User: The target is a type II toxin-antitoxin system HicA family toxin from a Chloroflexota bacterium.

Target sequence: MPRRPRVTGRKVAKVLEKAGFILSRTRGSHHIYRHPESGRRVTVPVHRGRIIPPGTLANILRQAGLNWEDFEGLL

Starting antibody Fv, numbered sequentially along its heavy (H:) and light (L:) chains: VH: EVQLQESGPGLVQPSQSLSITCTVSGFSLSEYHVHWVRQSPGKGLEWLGVIGPSGFEKYNAAFISRLSISKDNSKSQVFFKMNSLQTNDTAIYFCVRGVSLLDKISYWGQGTLVTVSA VL: DVLMTQTPLSLPVSLGDQASISCRSSQTLVSSDGKGYLEWYLQKPGQSPKLLIYKLSNRFSGVPDRFSGSGSGTDFTLKISRVEAADLGVYYCFQNRRLPYTFGGGTKLEIK

Modelled complex:
């Protein structure tokens, strides 16, 4: 398996913003993003200093419609 | 209806700064990106940079040392400032609405001609 | 930077002709999942560019179906099946896969 970037929820949220997502609401540690044109919604768990688990990150990218190349290019 | 309109100085002397205001309507700066593009006879169309909904900025590396983009969401205005202009900076400058860094730029302003002449 | 090379520089046509414009990129604009990061614009005299095609082959709202985009890897084509007077102007390709975003040099579609 190729290595995937180790990133925090905050870093993921910034990538989502670059990809056109906007913060819609916050429910505790869960930041909910929406894309105004595609209608996609993505929930990002944001915890102080925590790296998002790889499976969670893969799921976030799938919800956002981003491939790994897109994600890495927007870091 | 989506509209963008640039307002700039027209004539600038070499080594001076350029300021252009882009006024937008029909959409919110809290939801869309605004890109800056210029068009010149020597270099054609050039992408200069972008400001996003959250206020993040990205610049073409060739311009990053002298270009800044800012905005005021409540006034529906985006501000473009470029320092140290030279004659080869003569161009039509456009602001353009975009969806994201990886998706289409679709609605262009009319453009404003900036001439850099001694 | 991704270099975008358009051919031809000028394309003289008669009204009703089919036109074909080529764009080549110095790097692939198609990701491993098949997404294409290429757009086509038309700029008429005295106007700003207007989007025709995005994501390789999708027509933008209001663009007639006589416009079609295609391509793969580094080679891309815009076709116009029957040229009308409203189609005259300069066509640009544009890539948004890699910063800085870059445009082709333009192809002028003009009457013979």
């Amino acid at each position: 398996m190729p290595r995937r970037p180790r990133v925090t929820g905050r870093k993921v949220a910034k990538v989502l913003e670059k990809a056109g997502f906007i913060l819609s609401r916050t429910r505790g540690s869960h930041h909910i993003y929406r894309h105004p044109e595609s209608g996609r919604r993505v929930t990002v768990p944001v915890h102080r200093g925590r790296i998002i688990p790889p499976g969670t990150l893969a799921n976030i990218l799938r919800q956002a419609g981003l491939n790994w190349e897109d994600f890495e290019g927007l870091l | 209806e989506v509209q963008l309109q640039e307002s700039g100085p027209g004539l600038v002397q070499p080594s001076q700064s350029l300021s252009i205001t882009c006024t937008v309507s029909g959409f919110s700066l809290s939801e869309y990106h605004v890109h800056w593009v210029r068009q010149s006879p020597g270099k054609g169309l050039e992408w200069l940079g972008v400001i996003g909904p959250s206020g993040f900025e990205k610049y073409n590396a060739a311009f990053i040392s002298r270009l800044s983009i800012s905005k005021d969401n409540s006034k529906s205005q985006v501000f473009f400032k470029m320092n140290s202009l030279q004659t080869n900076d003569t161009a039509i400058y456009f602001c353009v609405r975009g969806v994201s860094l990886l998706d289409k730029i679709s609605y262009w302003g009319q453009g404003t001609l900036v001439t850099v002449s001694a | 930077d991704v270099l975008m090379t358009q051919t031809p520089l000028s394309l003289p046509v008669s009204l009703g002709d089919q036109a074909s414009i080529s764009c080549r990129s110095s790097q692939t604009l198609v990701s491993s999942d098949g997404k294409g990061y290429l757009e086509w614009y038309l700029q008429k005299p005295g106007q700003s560019p207007k989007l025709l095609i995005y994501k390789l082959s999708n027509r933008f709202s209001g663009v007639p179906d006589r416009f079609s985009g295609s391509g793969s890897g580094t080679d891309f084509t815009l076709k116009i099946s029957r040229v009308e007077a409203a189609d005259l102007g300069v066509y640009y390709c544009f890539q948004n896969r890699r910063l800085p975003y870059t445009f082709g040099g333009g192809t002028k579609l003009e009457i013979k």

Expert: All structures and binding effects here are computed estimates that only experiments could confirm.

User: The first step is H:L102->Y, in CDR-H3, where leucine rests against target D70 and L74. Is the variant predicted to be a stronger binder?

Expert: No, a weaker one, so the starting design remains the template. No reliable binding arrangement emerges, though tyrosine may be too bulky against this target helix.

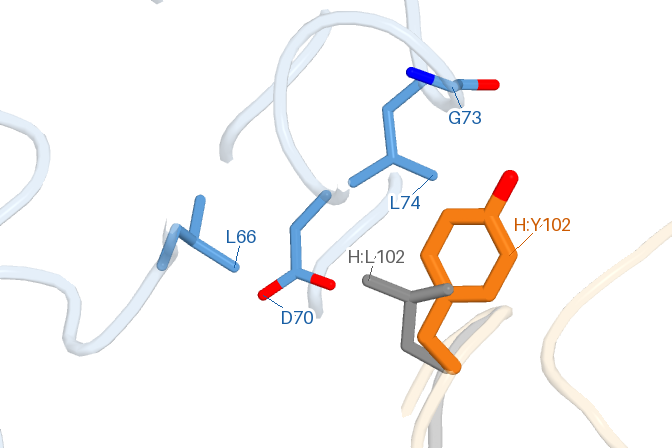
H:L102->Y near target L66, D70, G73 and L74, with the old side chain gray, the new one orange and target residues blue. In every panel, a dashed line is a polar contact in that particular model; only those that persist from model to model count as bonds in the text.

User: H:F56 in CDR-H2 lies against target K18. Is H:F56->Q bad news for predicted binding?

Expert: Yes, it suffers, and the change is dropped. The variant's placement is uncertain, but glutamine probably covers lysine's hydrocarbon stem less well than a ring does.

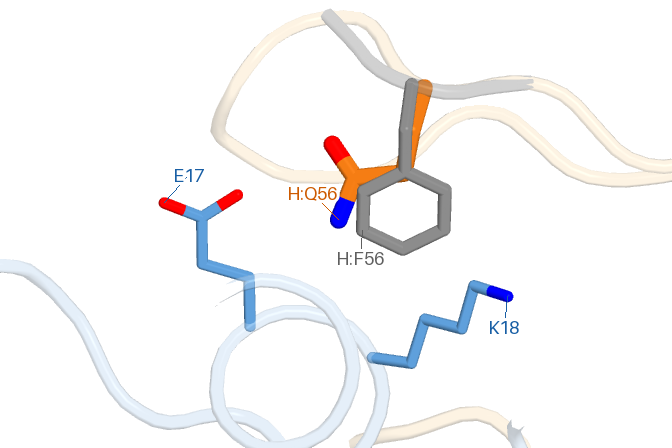
H:F56->Q near target E17 and K18.

User: H:E31 in CDR-H1 grazes target I22 and P36, while H:K58 in CDR-H2 sits near the like-charged target K18. Does H:E31->I/H:K58->L push predicted affinity up or down?

Expert: Up, and this becomes the template. H:I31 settles against P36, while H:L58 makes no lasting target contact. Better nonpolar contact and relief of charge repulsion are both plausible, but the paired changes can't be credited separately.

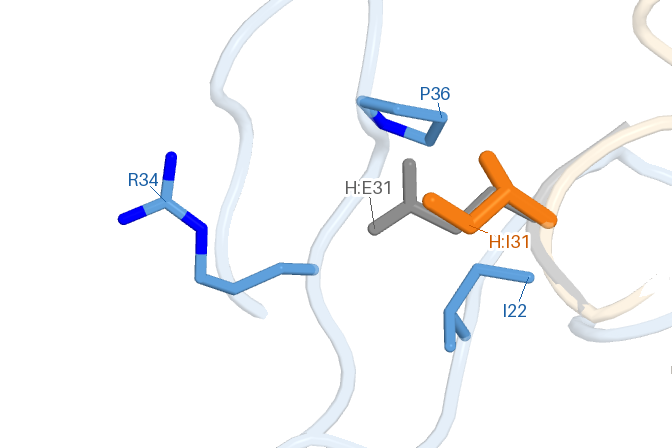
H:E31->I near target I22, R34 and P36.

User: H:S54 in CDR-H2 hydrogen-bonds to target E17. Tell me whether H:S54->D gains or loses affinity in the predictions.

Expert: It loses a great deal, so serine stays. No dependable complex is modelled. Aspartate likely replaces a hydrogen-bond donor with a charge that repels E17.

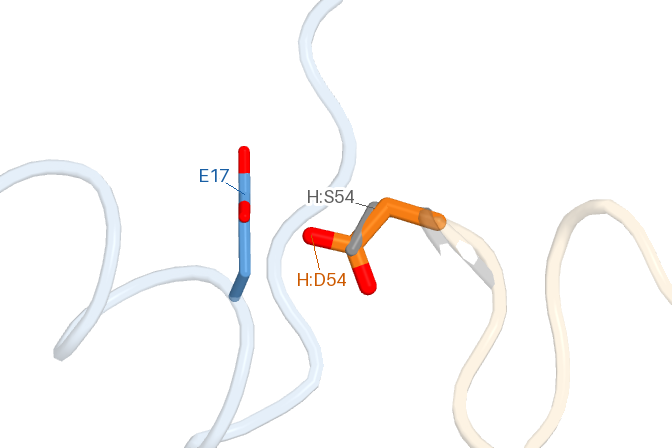
H:S54->D near target E17.

User: On this newer template, H:F56 still leans on target K18. Does H:F56->Q weaken or strengthen modelled binding here?

Expert: It weakens it again, and phenylalanine is kept. This time glutamine can be placed, and it only brushes target K14, E17 and K18. That supports the idea that the ring's broad face matters.

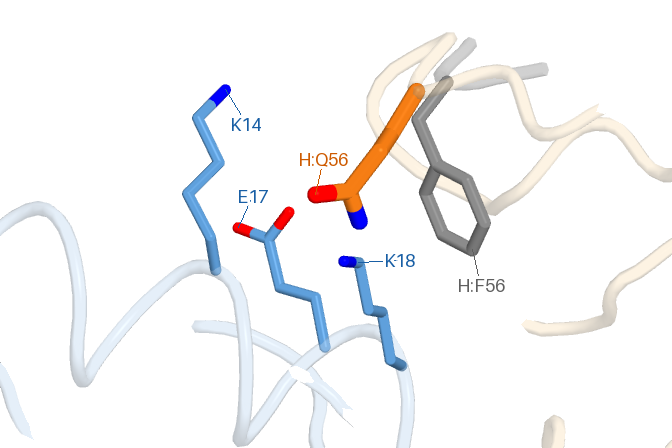
H:F56->Q near target K14, E17 and K18.

User: H:I31 sits against target P36. What's the predicted effect of H:I31->R on binding?

Expert: Negative, so isoleucine stays. Arginine lies against target I22 instead of P36. Both are nonpolar, and a compact hydrophobic side chain probably suits them better than a long, charged one.

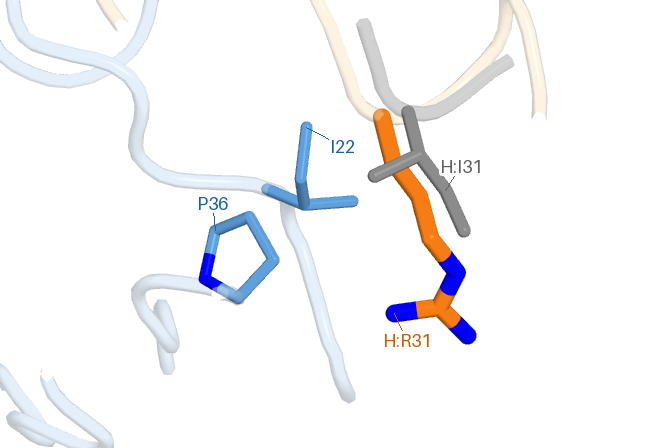
H:I31->R near target I22 and P36.

User: L:K35 in CDR-L1 hydrogen-bonds to the backbone of target G65. Is L:K35->I expected to bind more strongly?

Expert: No, more weakly, and the template holds. Isoleucine just skims target N67. Its side chain cannot donate that hydrogen bond, and it also lacks the charge that paired with target D70 in the starting design.

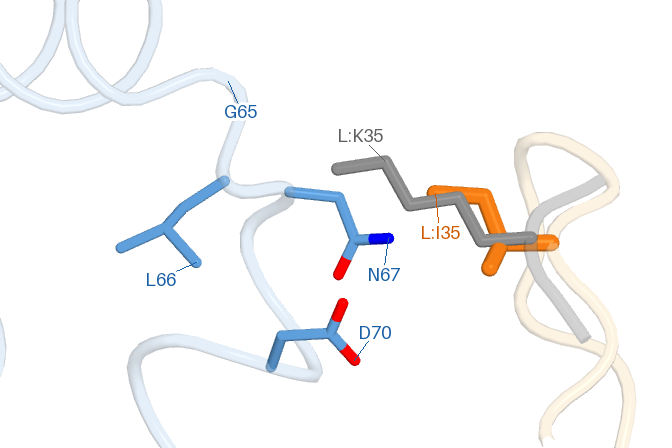
L:K35->I near target G65, L66, N67 and D70.

User: H:Y32 in CDR-H1 lightly touches target E37. H:L101 in CDR-H3 contacts target K18 and L74, with a backbone-to-backbone hydrogen bond to K18. Is H:Y32->D/H:L101->Y bad news?

Expert: Yes, predicted binding suffers badly, and neither change is kept. The variant has no trustworthy placement. Aspartate may repel E37 and tyrosine may crowd the leucine's site, but this step can't apportion the loss.

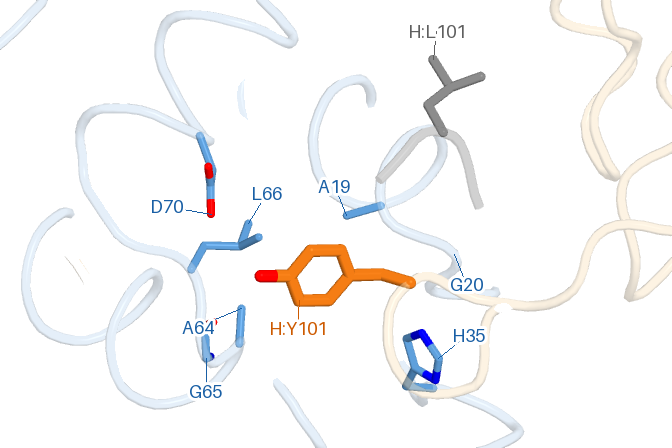
H:L101->Y, with the variant laid onto the earlier design's pose, near target A19, G20, H35, A64, G65, L66 and D70.

User: With H:Y32 still at the edge of target E37, does H:Y32->E alone push computed affinity up or down?

Expert: Down, so tyrosine remains. The binding arrangement is again unclear. Repulsion from E37 would fit both acidic replacements, though losing the ring could also matter.

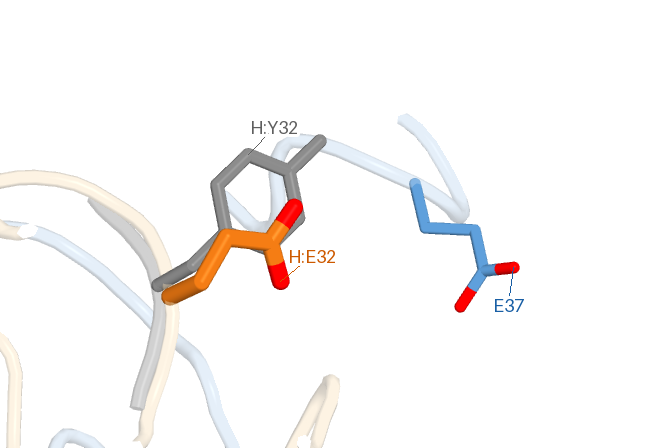
H:Y32->E near target E37.

User: H:L101 has its backbone bond to target K18 and its contacts with K18 and L74. Does H:L101->H gain or lose affinity?

Expert: It is predicted to lose affinity, and is set aside. Histidine touches both residues and hydrogen-bonds to the K18 backbone, but the backbone-to-backbone pairing is gone. A polar ring probably fits this site less well than leucine.

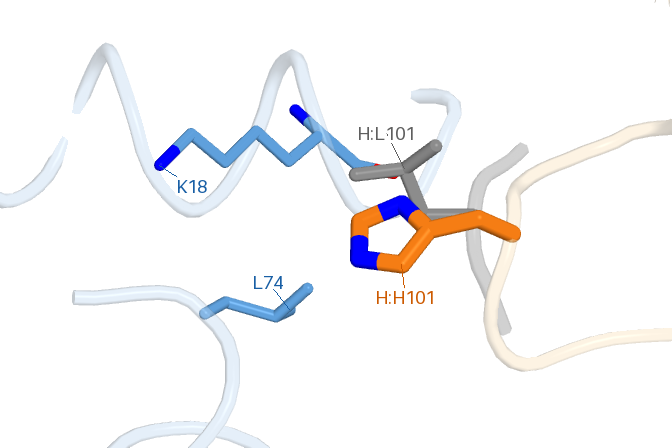
H:L101->H near target K18 and L74.

User: H:P53 in CDR-H2 presses against target I22. Does H:P53->A weaken or strengthen predicted binding?

Expert: It strengthens it, giving a new template. Alanine hardly reaches I22, but H:S54 now nestles against target E17, and H:S100 hydrogen-bonds to the backbone of target A19. Removing the rigid proline may let the loops seat better.

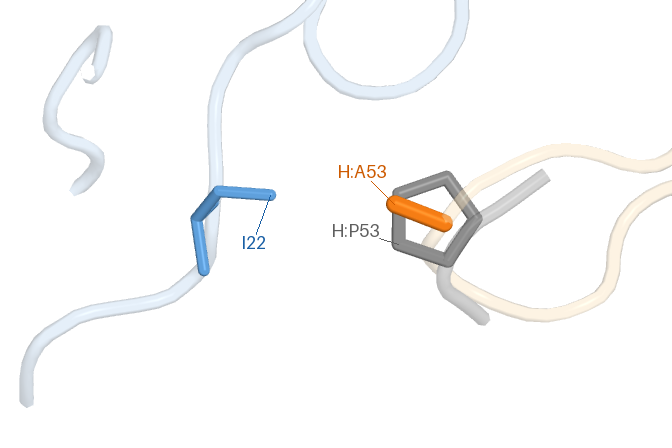
H:P53->A near target I22.

User: H:L101 still lies against target K18 and L74, bonded backbone to backbone with K18. What's the modelled effect of H:L101->F?

Expert: Negative, so leucine stays. Phenylalanine keeps all those interactions, so the contacts don't explain the loss. Together with histidine, it suggests that flat rings fit less well than a branched aliphatic side chain.

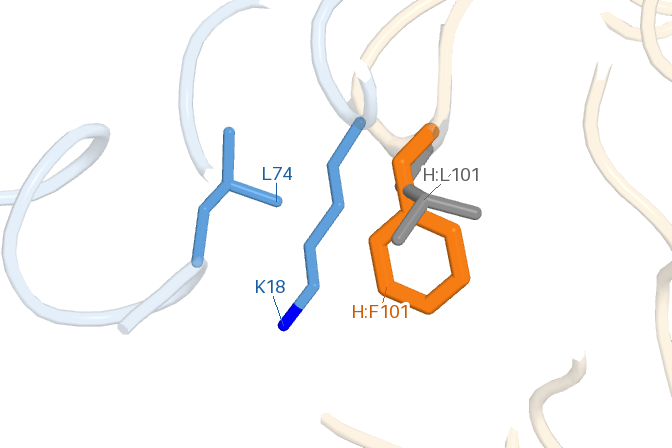
H:L101->F near target K18 and L74.

User: H:V99 in CDR-H3 rests on target E37. Is H:V99->L a stronger binder in the predictions?

Expert: No, it binds about as well, and the template keeps valine. Leucine reaches target G20, H35 and P36 as well as E37. There seems to be room here, but filling it brings no clear benefit.

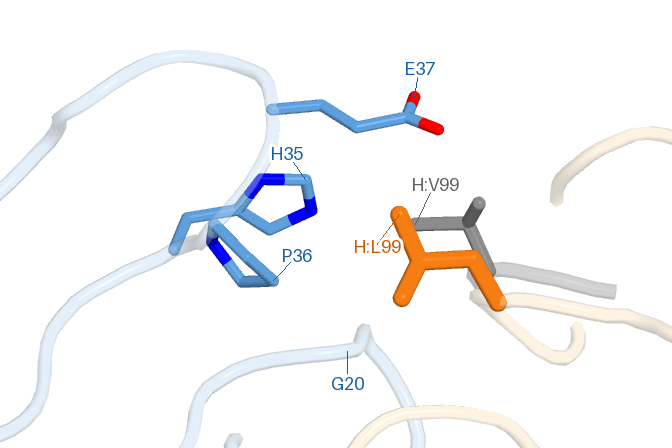
H:V99->L near target G20, H35, P36 and E37.

User: H:S100 in CDR-H3 sits against target A19 and hydrogen-bonds to its backbone. Is H:S100->G bad news for binding?

Expert: No, good news: predicted binding rises sharply, and this becomes the template. Glycine gives up that bond and only grazes target K18, A19 and G20. Its own contacts don't explain the gain, but its small size or backbone freedom may let neighboring residues fit better.

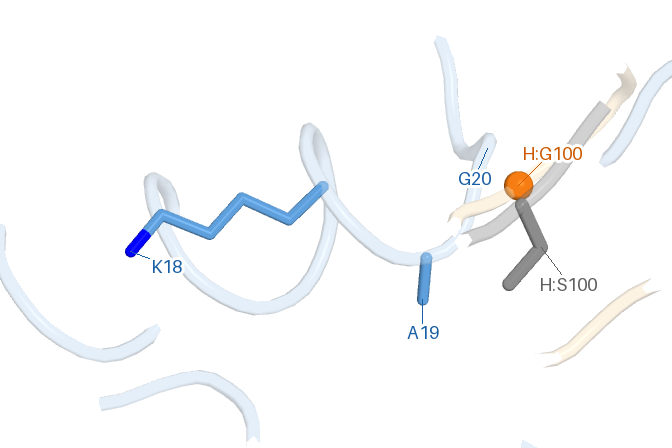
H:S100->G near target K18, A19 and G20.

User: From that light contact with target K18, A19 and G20, does H:G100->Q push expected affinity up or down?

Expert: Far down, so glycine stays. Glutamine lies against A19 and hydrogen-bonds to target H35, but H:Y32 loses both its hydrogen bond and its close contact with target E37. A long side chain here probably disturbs the surrounding fit, consistent with glycine outperforming serine too.

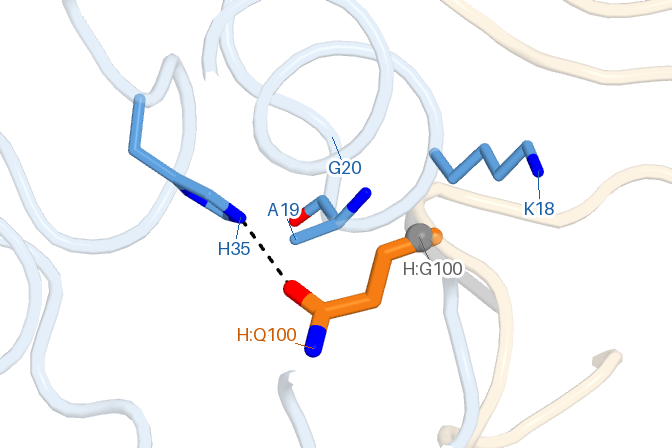
H:G100->Q near target K18, A19, G20 and H35.

User: Which design comes out best overall?

Expert: The one carrying H:E31->I/H:P53->A/H:K58->L/H:S100->G. It is predicted to bind far better than the starting design, with a confidently modelled interface.

Final sequence: VH: EVQLQESGPGLVQPSQSLSITCTVSGFSLSIYHVHWVRQSPGKGLEWLGVIGASGFELYNAAFISRLSISKDNSKSQVFFKMNSLQTNDTAIYFCVRGVGLLDKISYWGQGTLVTVSA VL: DVLMTQTPLSLPVSLGDQASISCRSSQTLVSSDGKGYLEWYLQKPGQSPKLLIYKLSNRFSGVPDRFSGSGSGTDFTLKISRVEAADLGVYYCFQNRRLPYTFGGGTKLEIK

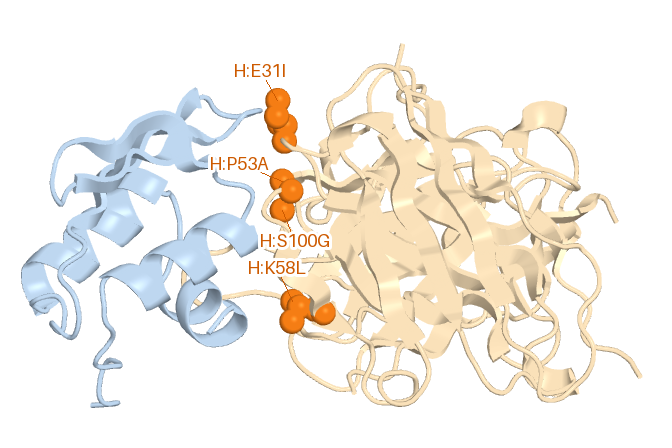
The whole final complex, with the target pale blue, the binder pale orange and side chains that differ from the start as orange spheres.

User: What does this target want from a binder?

Expert: The predictions favor nonpolar side chains of the right shape: H:I31 on target P36, aromatic H:F56 on target K18, H:L101 on target K18 and L74, and H:L102 on target D70 and L74. They also favor small residues at two loop positions, alanine at H:53 and especially glycine at H:100. Valine and leucine serve about equally at H:99.

The target's acidic residues are met by hydrogen-bond donors and positive charges. H:S54 bonds to E17, H:Y32 and H:R97 engage E37, and L:K35 pairs with D70 while bonding to the G65 backbone. Other modelled contacts, untested by any change, include H:H33 with the target's E17 and K18 backbone, L:S31 and L:D33 with N67, L:S32 and L:R97 with E69, and L:Y37 with D70.

The predictions disfavor acids at H:32 and H:54, rings at H:101 and H:102, arginine at H:31, glutamine at H:56 or H:100, and isoleucine at L:35. Extra contacts alone don't improve predicted binding, and trimming a side chain can help when it appears to let the rest of the interface settle.